Changes to a minibinder against Defective in cullin neddylation protein

The target was the metazoan Defective in cullin neddylation protein.

Target sequence: MTRLGCDSIDKLRKRCETIDREIQDSQQFKDFYQFTFNFAKNPGQKGLDLEMAIAYWNFIFTGRFKFLDLWCEFLKSHYKRAIPKDTWNLLLEFSNTIDDTMSNYDEDGAWPVLIDEFVEYARPLITNATTPAASSNS

Starting binder sequence: PSEEYLKKLRALAKSAEKEEKILRKRMKELKAMIGKSMTEKEVREELNRLLGKALFRLYLLAKKLFGDEESKEGAKILRDFARRLIFQ

In silico complex, binder last:
Amino acid sequence: MTRLGCDSIDKLRKRCETIDREIQDSQQFKDFYQFTFNFAKNPGQKGLDLEMAIAYWNFIFTGRFKFLDLWCEFLKSHYKRAIPKDTWNLLLEFSNTIDDTMSNYDEDGAWPVLIDEFVEYARPLITNATTPAASSNS
Amino acid sequence: PSEEYLKKLRALAKSAEKEEKILRKRMKELKAMIGKSMTEKEVREELNRLLGKALFRLYLLAKKLFGDEESKEGAKILRDFARRLIFQ
Repeated sequence: MTRLGCDSIDKLRKRCETIDREIQDSQQFKDFYQFTFNFAKNPGQKGLDLEMAIAYWNFIFTGRFKFLDLWCEFLKSHYKRAIPKDTWNLLLEFSNTIDDTMSNYDEDGAWPVLIDEFVEYARPLITNATTPAASSNS
Repeated sequence: PSEEYLKKLRALAKSAEKEEKILRKRMKELKAMIGKSMTEKEVREELNRLLGKALFRLYLLAKKLFGDEESKEGAKILRDFARRLIFQ
């Protein structure tokens, strides 16, 4: 009988339980995120006013979406319109999927056109950005 | 609205008030660090992180209290909490 074998099995079970809890927490966060759109928008409006969308994204996405600041800046400068529900919902999936260089973005995928346009805007800035910006206080 | 429903609303509102008091104390502490150990941007980002976590905790409490059926009054409590902290 190996006590190391029993410890390894117990550690595997705890990792499986932790993974299950993380999936449940991720689903709870997704539900919270999608719910937020409904209570944040004005009654009778289809979309969420851009200023409010940015405020809520800063609450929800700080520490969760690497490109949050670029995304908000892009919208302020290039879009300037209320955020549709489908764009709000799909941004979370984008944030969970996209790598640090956007190299895995599929331009032929089922992303909203606004996210396609954001990726076109952001990619040159990521590759040409000042390297210290990610690690400096500027 | 039933008495049980109103009790659930009061519980959610009480939790929102508690979260707000904690956050406003933290806001004062973090703003005092600007120009010393933290930049204004770092303070804003930390406050946003704390606000997001507080709002998420209130949402989970609302789900526990009201189940899958959304409460309009519960949603208003969450919205008012967020708006007070955005437009302070």

All structures and outcomes here were computed, so each verdict reflects a predicted interface score and not a measured affinity.

1. Changing Ala62 to Tyr, in helix 2 of the starting binder, was predicted to be helpful. The alanine had made no lasting contact with the target, whereas the tyrosine lay against target Phe35. The larger ring probably bridged a gap to this aromatic surface. This variant became the template, the best design so far and the basis for the next change.

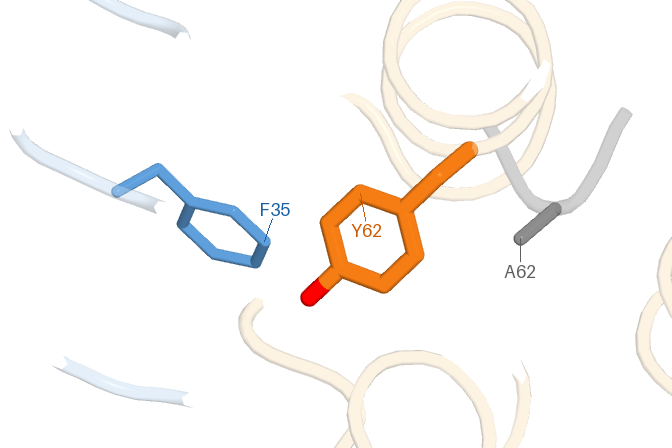
Ala62 to Tyr beside target Phe35, with the old side chain in gray, the new one in orange and the target residue in blue. The close-ups each come from a single predicted structure, whose polar contacts are dashed; the description keeps to bonds found in a majority of the models.

2. Leu85 to Phe, in helix 3, was superior by the score and was carried forward. Neither side chain touched the target consistently, so the contacts did not explain the gain.

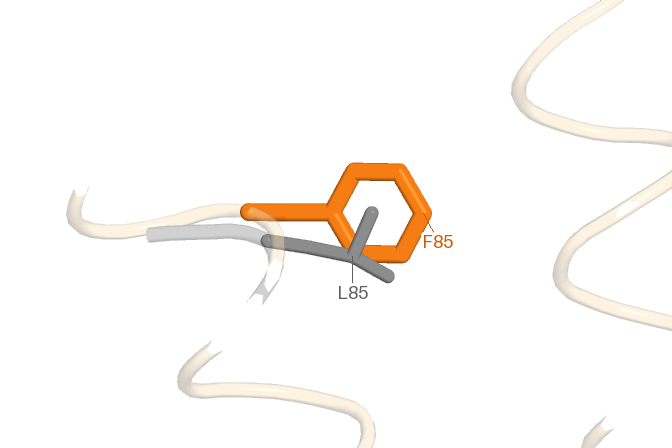
Leu85 to Phe, with no target residue near enough to draw.

3. Ala82 to Leu, also in helix 3, was predicted to be very harmful and was dropped. The alanine had rested on target Tyr56, and the leucine reached target Phe39 and Phe59 as well. Binder Leu78 gained contact with target Phe35, while binder Arg83 lost target Met52. The leucine may have been too bulky for a snug site, shifting the helix even as it touched more residues.

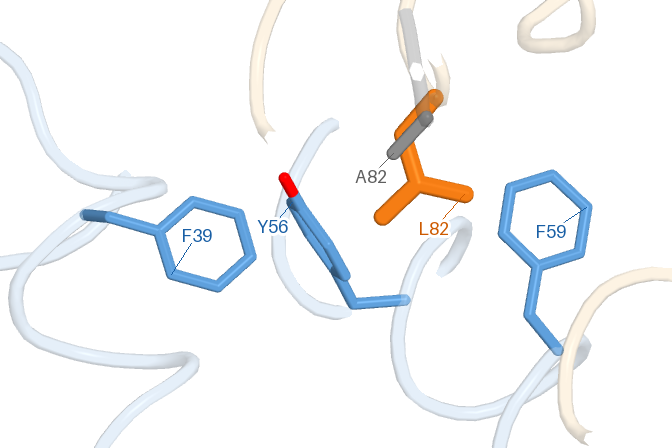
Ala82 to Leu among target Phe39, Tyr56 and Phe59.

4. With Arg83 to Trp in helix 3, the design was about level with the template, which kept its arginine. Both side chains leaned on target Met52. Binder Leu55 also picked up target Tyr56, and binder Phe87 picked up Met52, but these extra contacts brought no clear benefit.

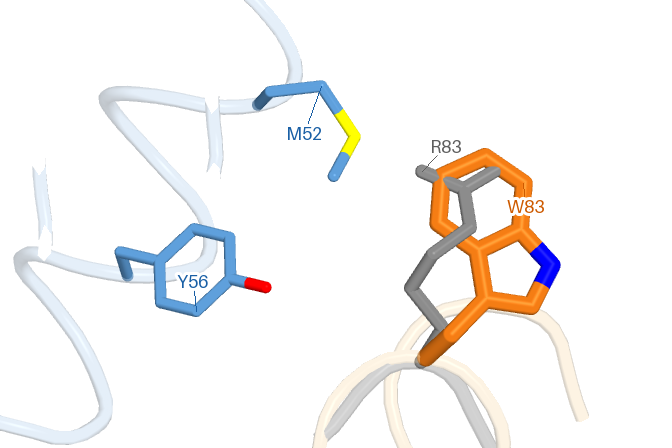
Arg83 to Trp with target Met52 and Tyr56.

5. Phe85 to Tyr was inferior by the score, so phenylalanine stayed. Where the old ring had no stable contact, the tyrosine grazed target Phe59. Meanwhile binder Arg79 lost a hydrogen bond to target Asn42, and binder Arg83 came away from target Met52. The added hydroxyl may have disturbed the seating of helix 3.

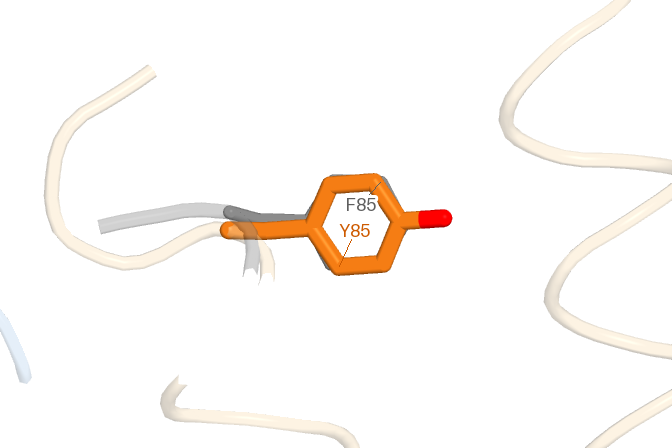
Phe85 to Tyr, with no target residue in drawing range.

6. This round paired Glu45 to His with Tyr59 to Leu, both in helix 2, and the result was far inferior by the score. Glu45 had sat against target Thr62, which the histidine only brushed. The leucine kept the tyrosine's contacts with target Phe32 and Phe35 but exchanged target Asp31 for Phe39. Binder Arg79 moved against target Pro43, and the hydrogen bond to target Asn42 passed from it to binder Arg83. Losing a broad ring among target phenylalanines was a plausible cause, but neither change was tested alone. Both were discarded.

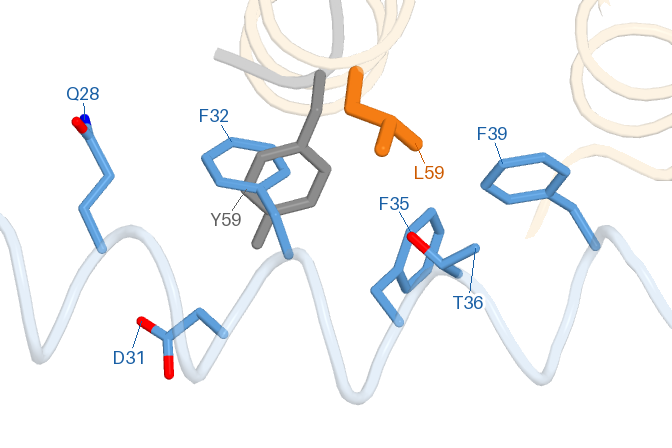
Tyr59 to Leu with target Gln28, Asp31, Phe32, Phe35, Thr36 and Phe39.

7. Leu51 to Thr in helix 2 and Arg83 to Glu in helix 3 were together predicted to be helpful, and both entered the template. The threonine retained the leucine's contact with target Phe59. The glutamate only skimmed target Met52 and Tyr56, where arginine had rested on Met52. Elsewhere, binder Leu55 reached target Tyr56, binder Phe87 reached Met52, and binder Arg79 formed a hydrogen bond to the backbone of target Lys41. Smaller side chains may have let their neighbours settle closer, although neither change could be credited separately.

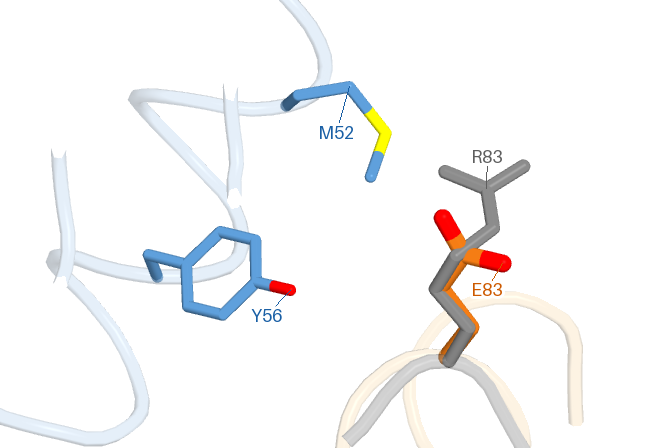
Arg83 to Glu near target Met52 and Tyr56.

8. Shortening Glu45 to Asp in helix 2 was predicted to be harmless, though it was not adopted. Both residues contacted target Thr62, and the aspartate avoided the glutamate's close approach to the similarly charged target Asp69. That repulsion therefore seemed to cost little.

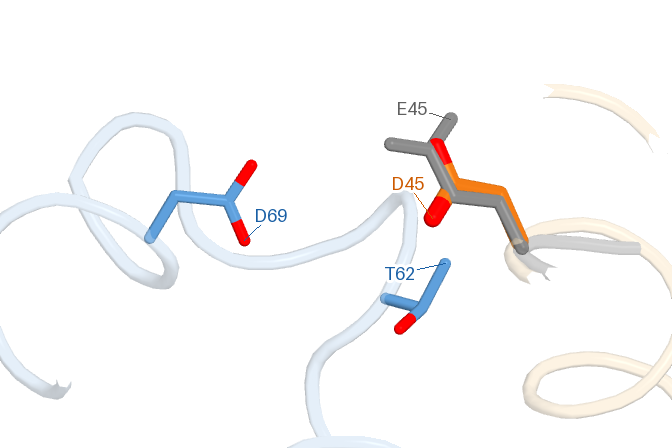
Glu45 to Asp with target Thr62 and Asp69.

9. The score hardly moved with Phe56 to Met in helix 2, and the template stood. Methionine covered the same target residues, Gln28, Phe29 and Phe32, suggesting that a flexible nonpolar chain could stand in for the ring here.

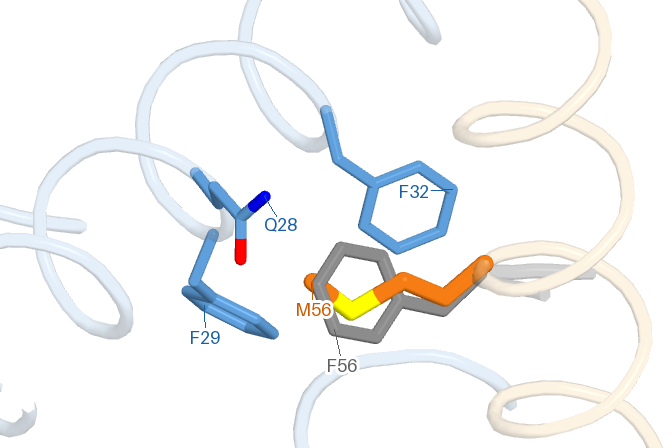
Phe56 to Met beside target Gln28, Phe29 and Phe32.

10. Thr51 to Val in helix 2 was neither superior nor inferior by the score, so threonine remained. These similarly shaped side chains both lay on target Phe59. Since valine has a methyl in place of the hydroxyl, that hydroxyl appeared dispensable.

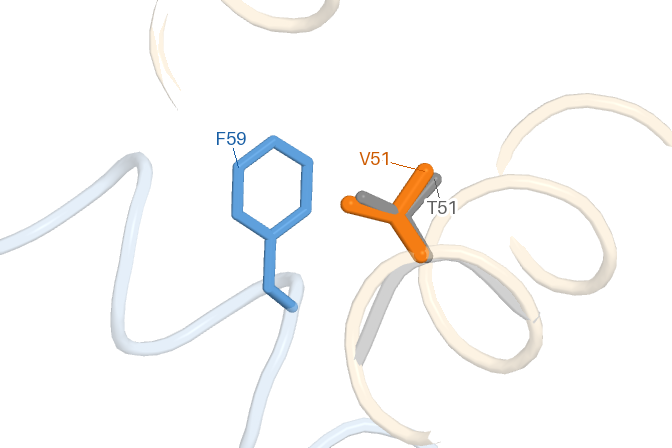
Thr51 to Val next to target Phe59.

11. Returning Phe85 to Leu in helix 3 was predicted to be harmless, and the template was left as it was. Each residue only grazed target Phe59, and binder Ile86 lost its contact with target Met52. The advantage of phenylalanine in round 2 did not recur, so it may have depended on the surrounding sequence.

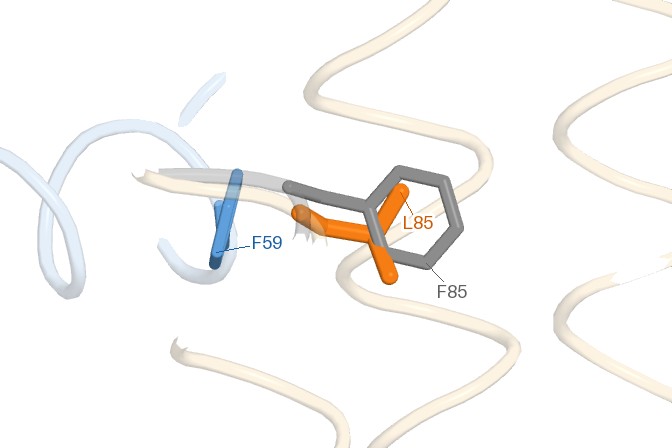
Phe85 to Leu near target Phe59.

12. Phe56 to Tyr in helix 2 scored about the same as the template and was not retained. The tyrosine held on to target Phe29 and Phe32 but gave up target Gln28. Taken with round 9, this suggested that covering the phenylalanines was enough at this position.

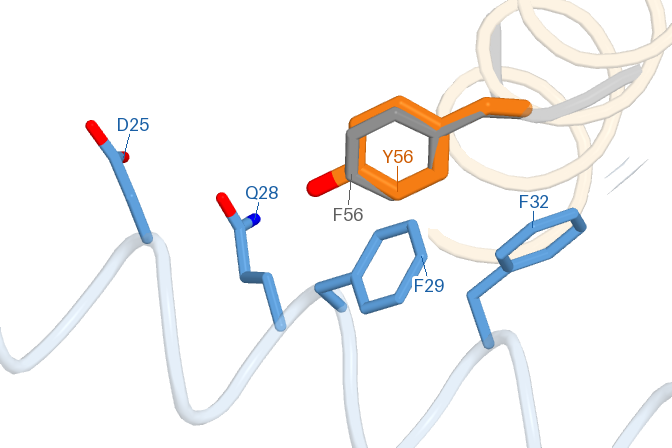
Phe56 to Tyr with target Asp25, Gln28, Phe29 and Phe32.

13. Trimming Arg49 to Ala in helix 2 was predicted to be harmless but did not displace the template. Before and after, the residue made only glancing contact with target Phe59 and Thr62. The long, charged side chain apparently added little at this edge of the interface.

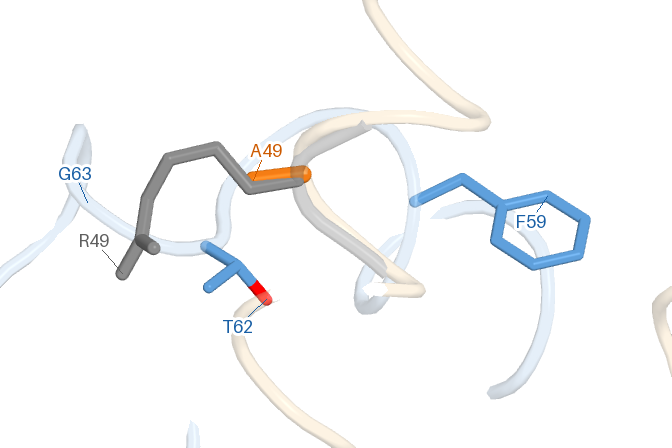
Arg49 to Ala with target Phe59, Thr62 and Gly63.

14. In helix 1, Lys31 to Arg was neutral by the score and was set aside. Neither residue had a persistent target contact, and the positive charge was conserved, which fitted the lack of effect.

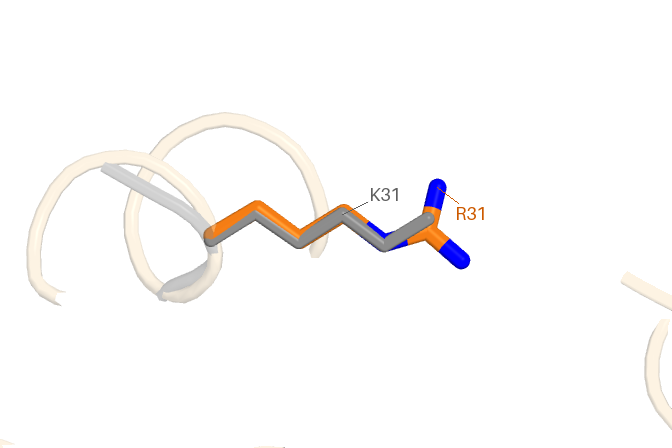
Lys31 to Arg, with no target residue close enough to show.

15. Phe85 to Ile in helix 3 was predicted to be harmless, and phenylalanine again stayed. Isoleucine sat more fully against target Phe59 than the ring had, but binder Ile86 parted from target Met52. The gain and the loss may have offset each other.

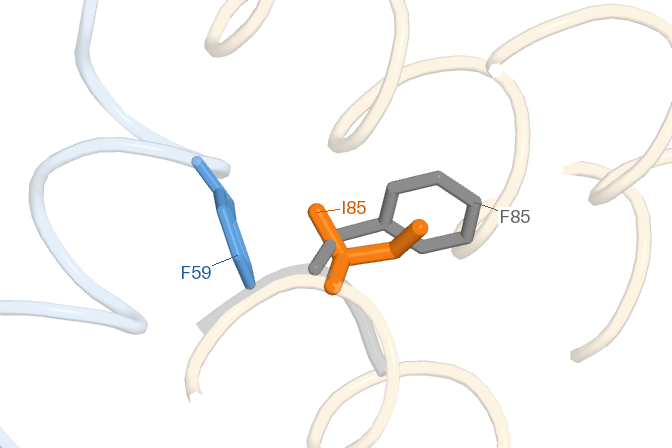
Phe85 to Ile beside target Phe59.

16. Asn48 to Phe in helix 2 roughly tied with the template and was not carried forward. The ring kept the asparagine's contacts with target Asn58 and Phe59 and added target Thr62. This partly polar patch seemed to offer little reward for extra hydrophobic bulk.

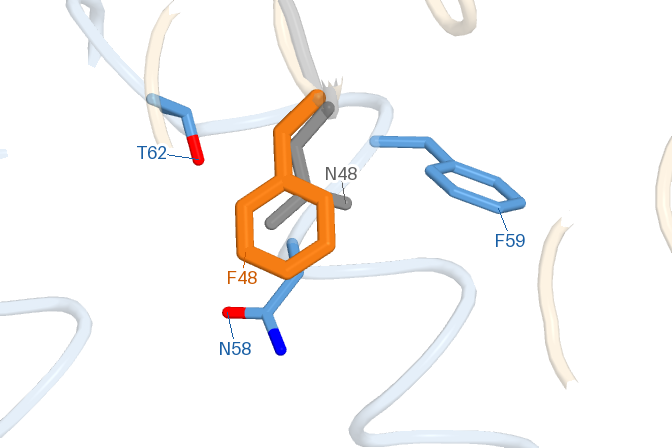
Asn48 to Phe with target Asn58, Phe59 and Thr62.

17. Arg79 to Lys in helix 3 was predicted to be harmless, leaving the template unchanged. Lysine still lay along target Phe39 but lacked the arginine's hydrogen bonds to target Asn42 and the backbone of target Lys41. Binder Ile86 also lost target Met52. The nonpolar stem shared by both side chains may have mattered more than the bonds to this target loop.

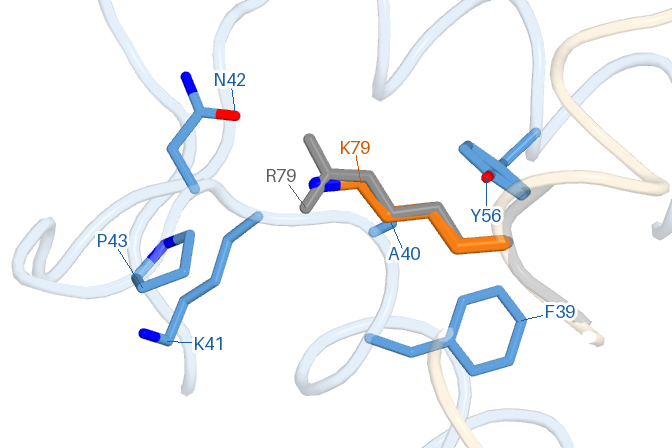
Arg79 to Lys with target Phe39, Ala40, Lys41, Asn42, Pro43 and Tyr56.

The best design overall was the template from round 7, which was far superior to the start by the score. It carried Leu51 to Thr, Ala62 to Tyr, Arg83 to Glu and Leu85 to Phe.

Final binder sequence: PSEEYLKKLRALAKSAEKEEKILRKRMKELKAMIGKSMTEKEVREELNRLTGKALFRLYLLYKKLFGDEESKEGAKILRDFAERFIFQ

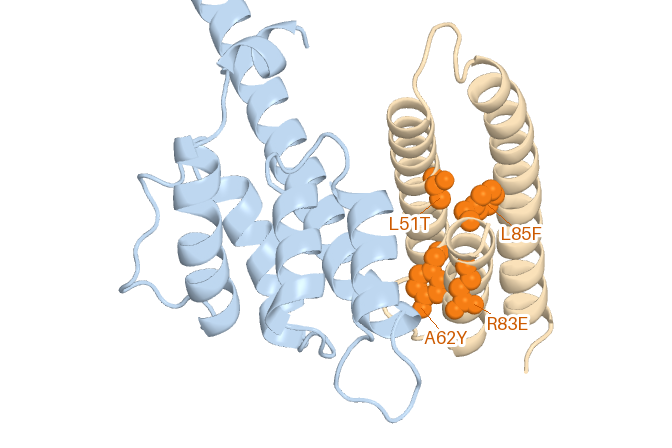
The whole final complex, with the target in pale blue, the binder in pale orange and the side chains that differ from the start as orange spheres.

The predictions favored a binder that covered the target's aromatic surface, formed by Phe29, Phe32, Phe35, Phe39, Tyr56 and Phe59, with well-fitted, mostly nonpolar side chains. Binder helix 2 supplied Thr51, Leu55, Phe56, Tyr59 and Tyr62. Helix 3 supplied Leu78, Ala82 and Ile86, with Phe87 on target Met52.

Within the binder, they favored tyrosine over alanine at 62 and a small residue at 82. They accepted Phe, Met or Tyr at 56, Arg or Lys at 79, and Phe, Leu or Ile at 85 in the final background. A compact Thr or Val at 51 did well alongside Glu83. Extra contacts or hydrogen bonds alone did not reliably improve the score. By these predictions, the changes to avoid were leucine at 82, tyrosine at 85, and the combination of histidine at 45 with leucine at 59.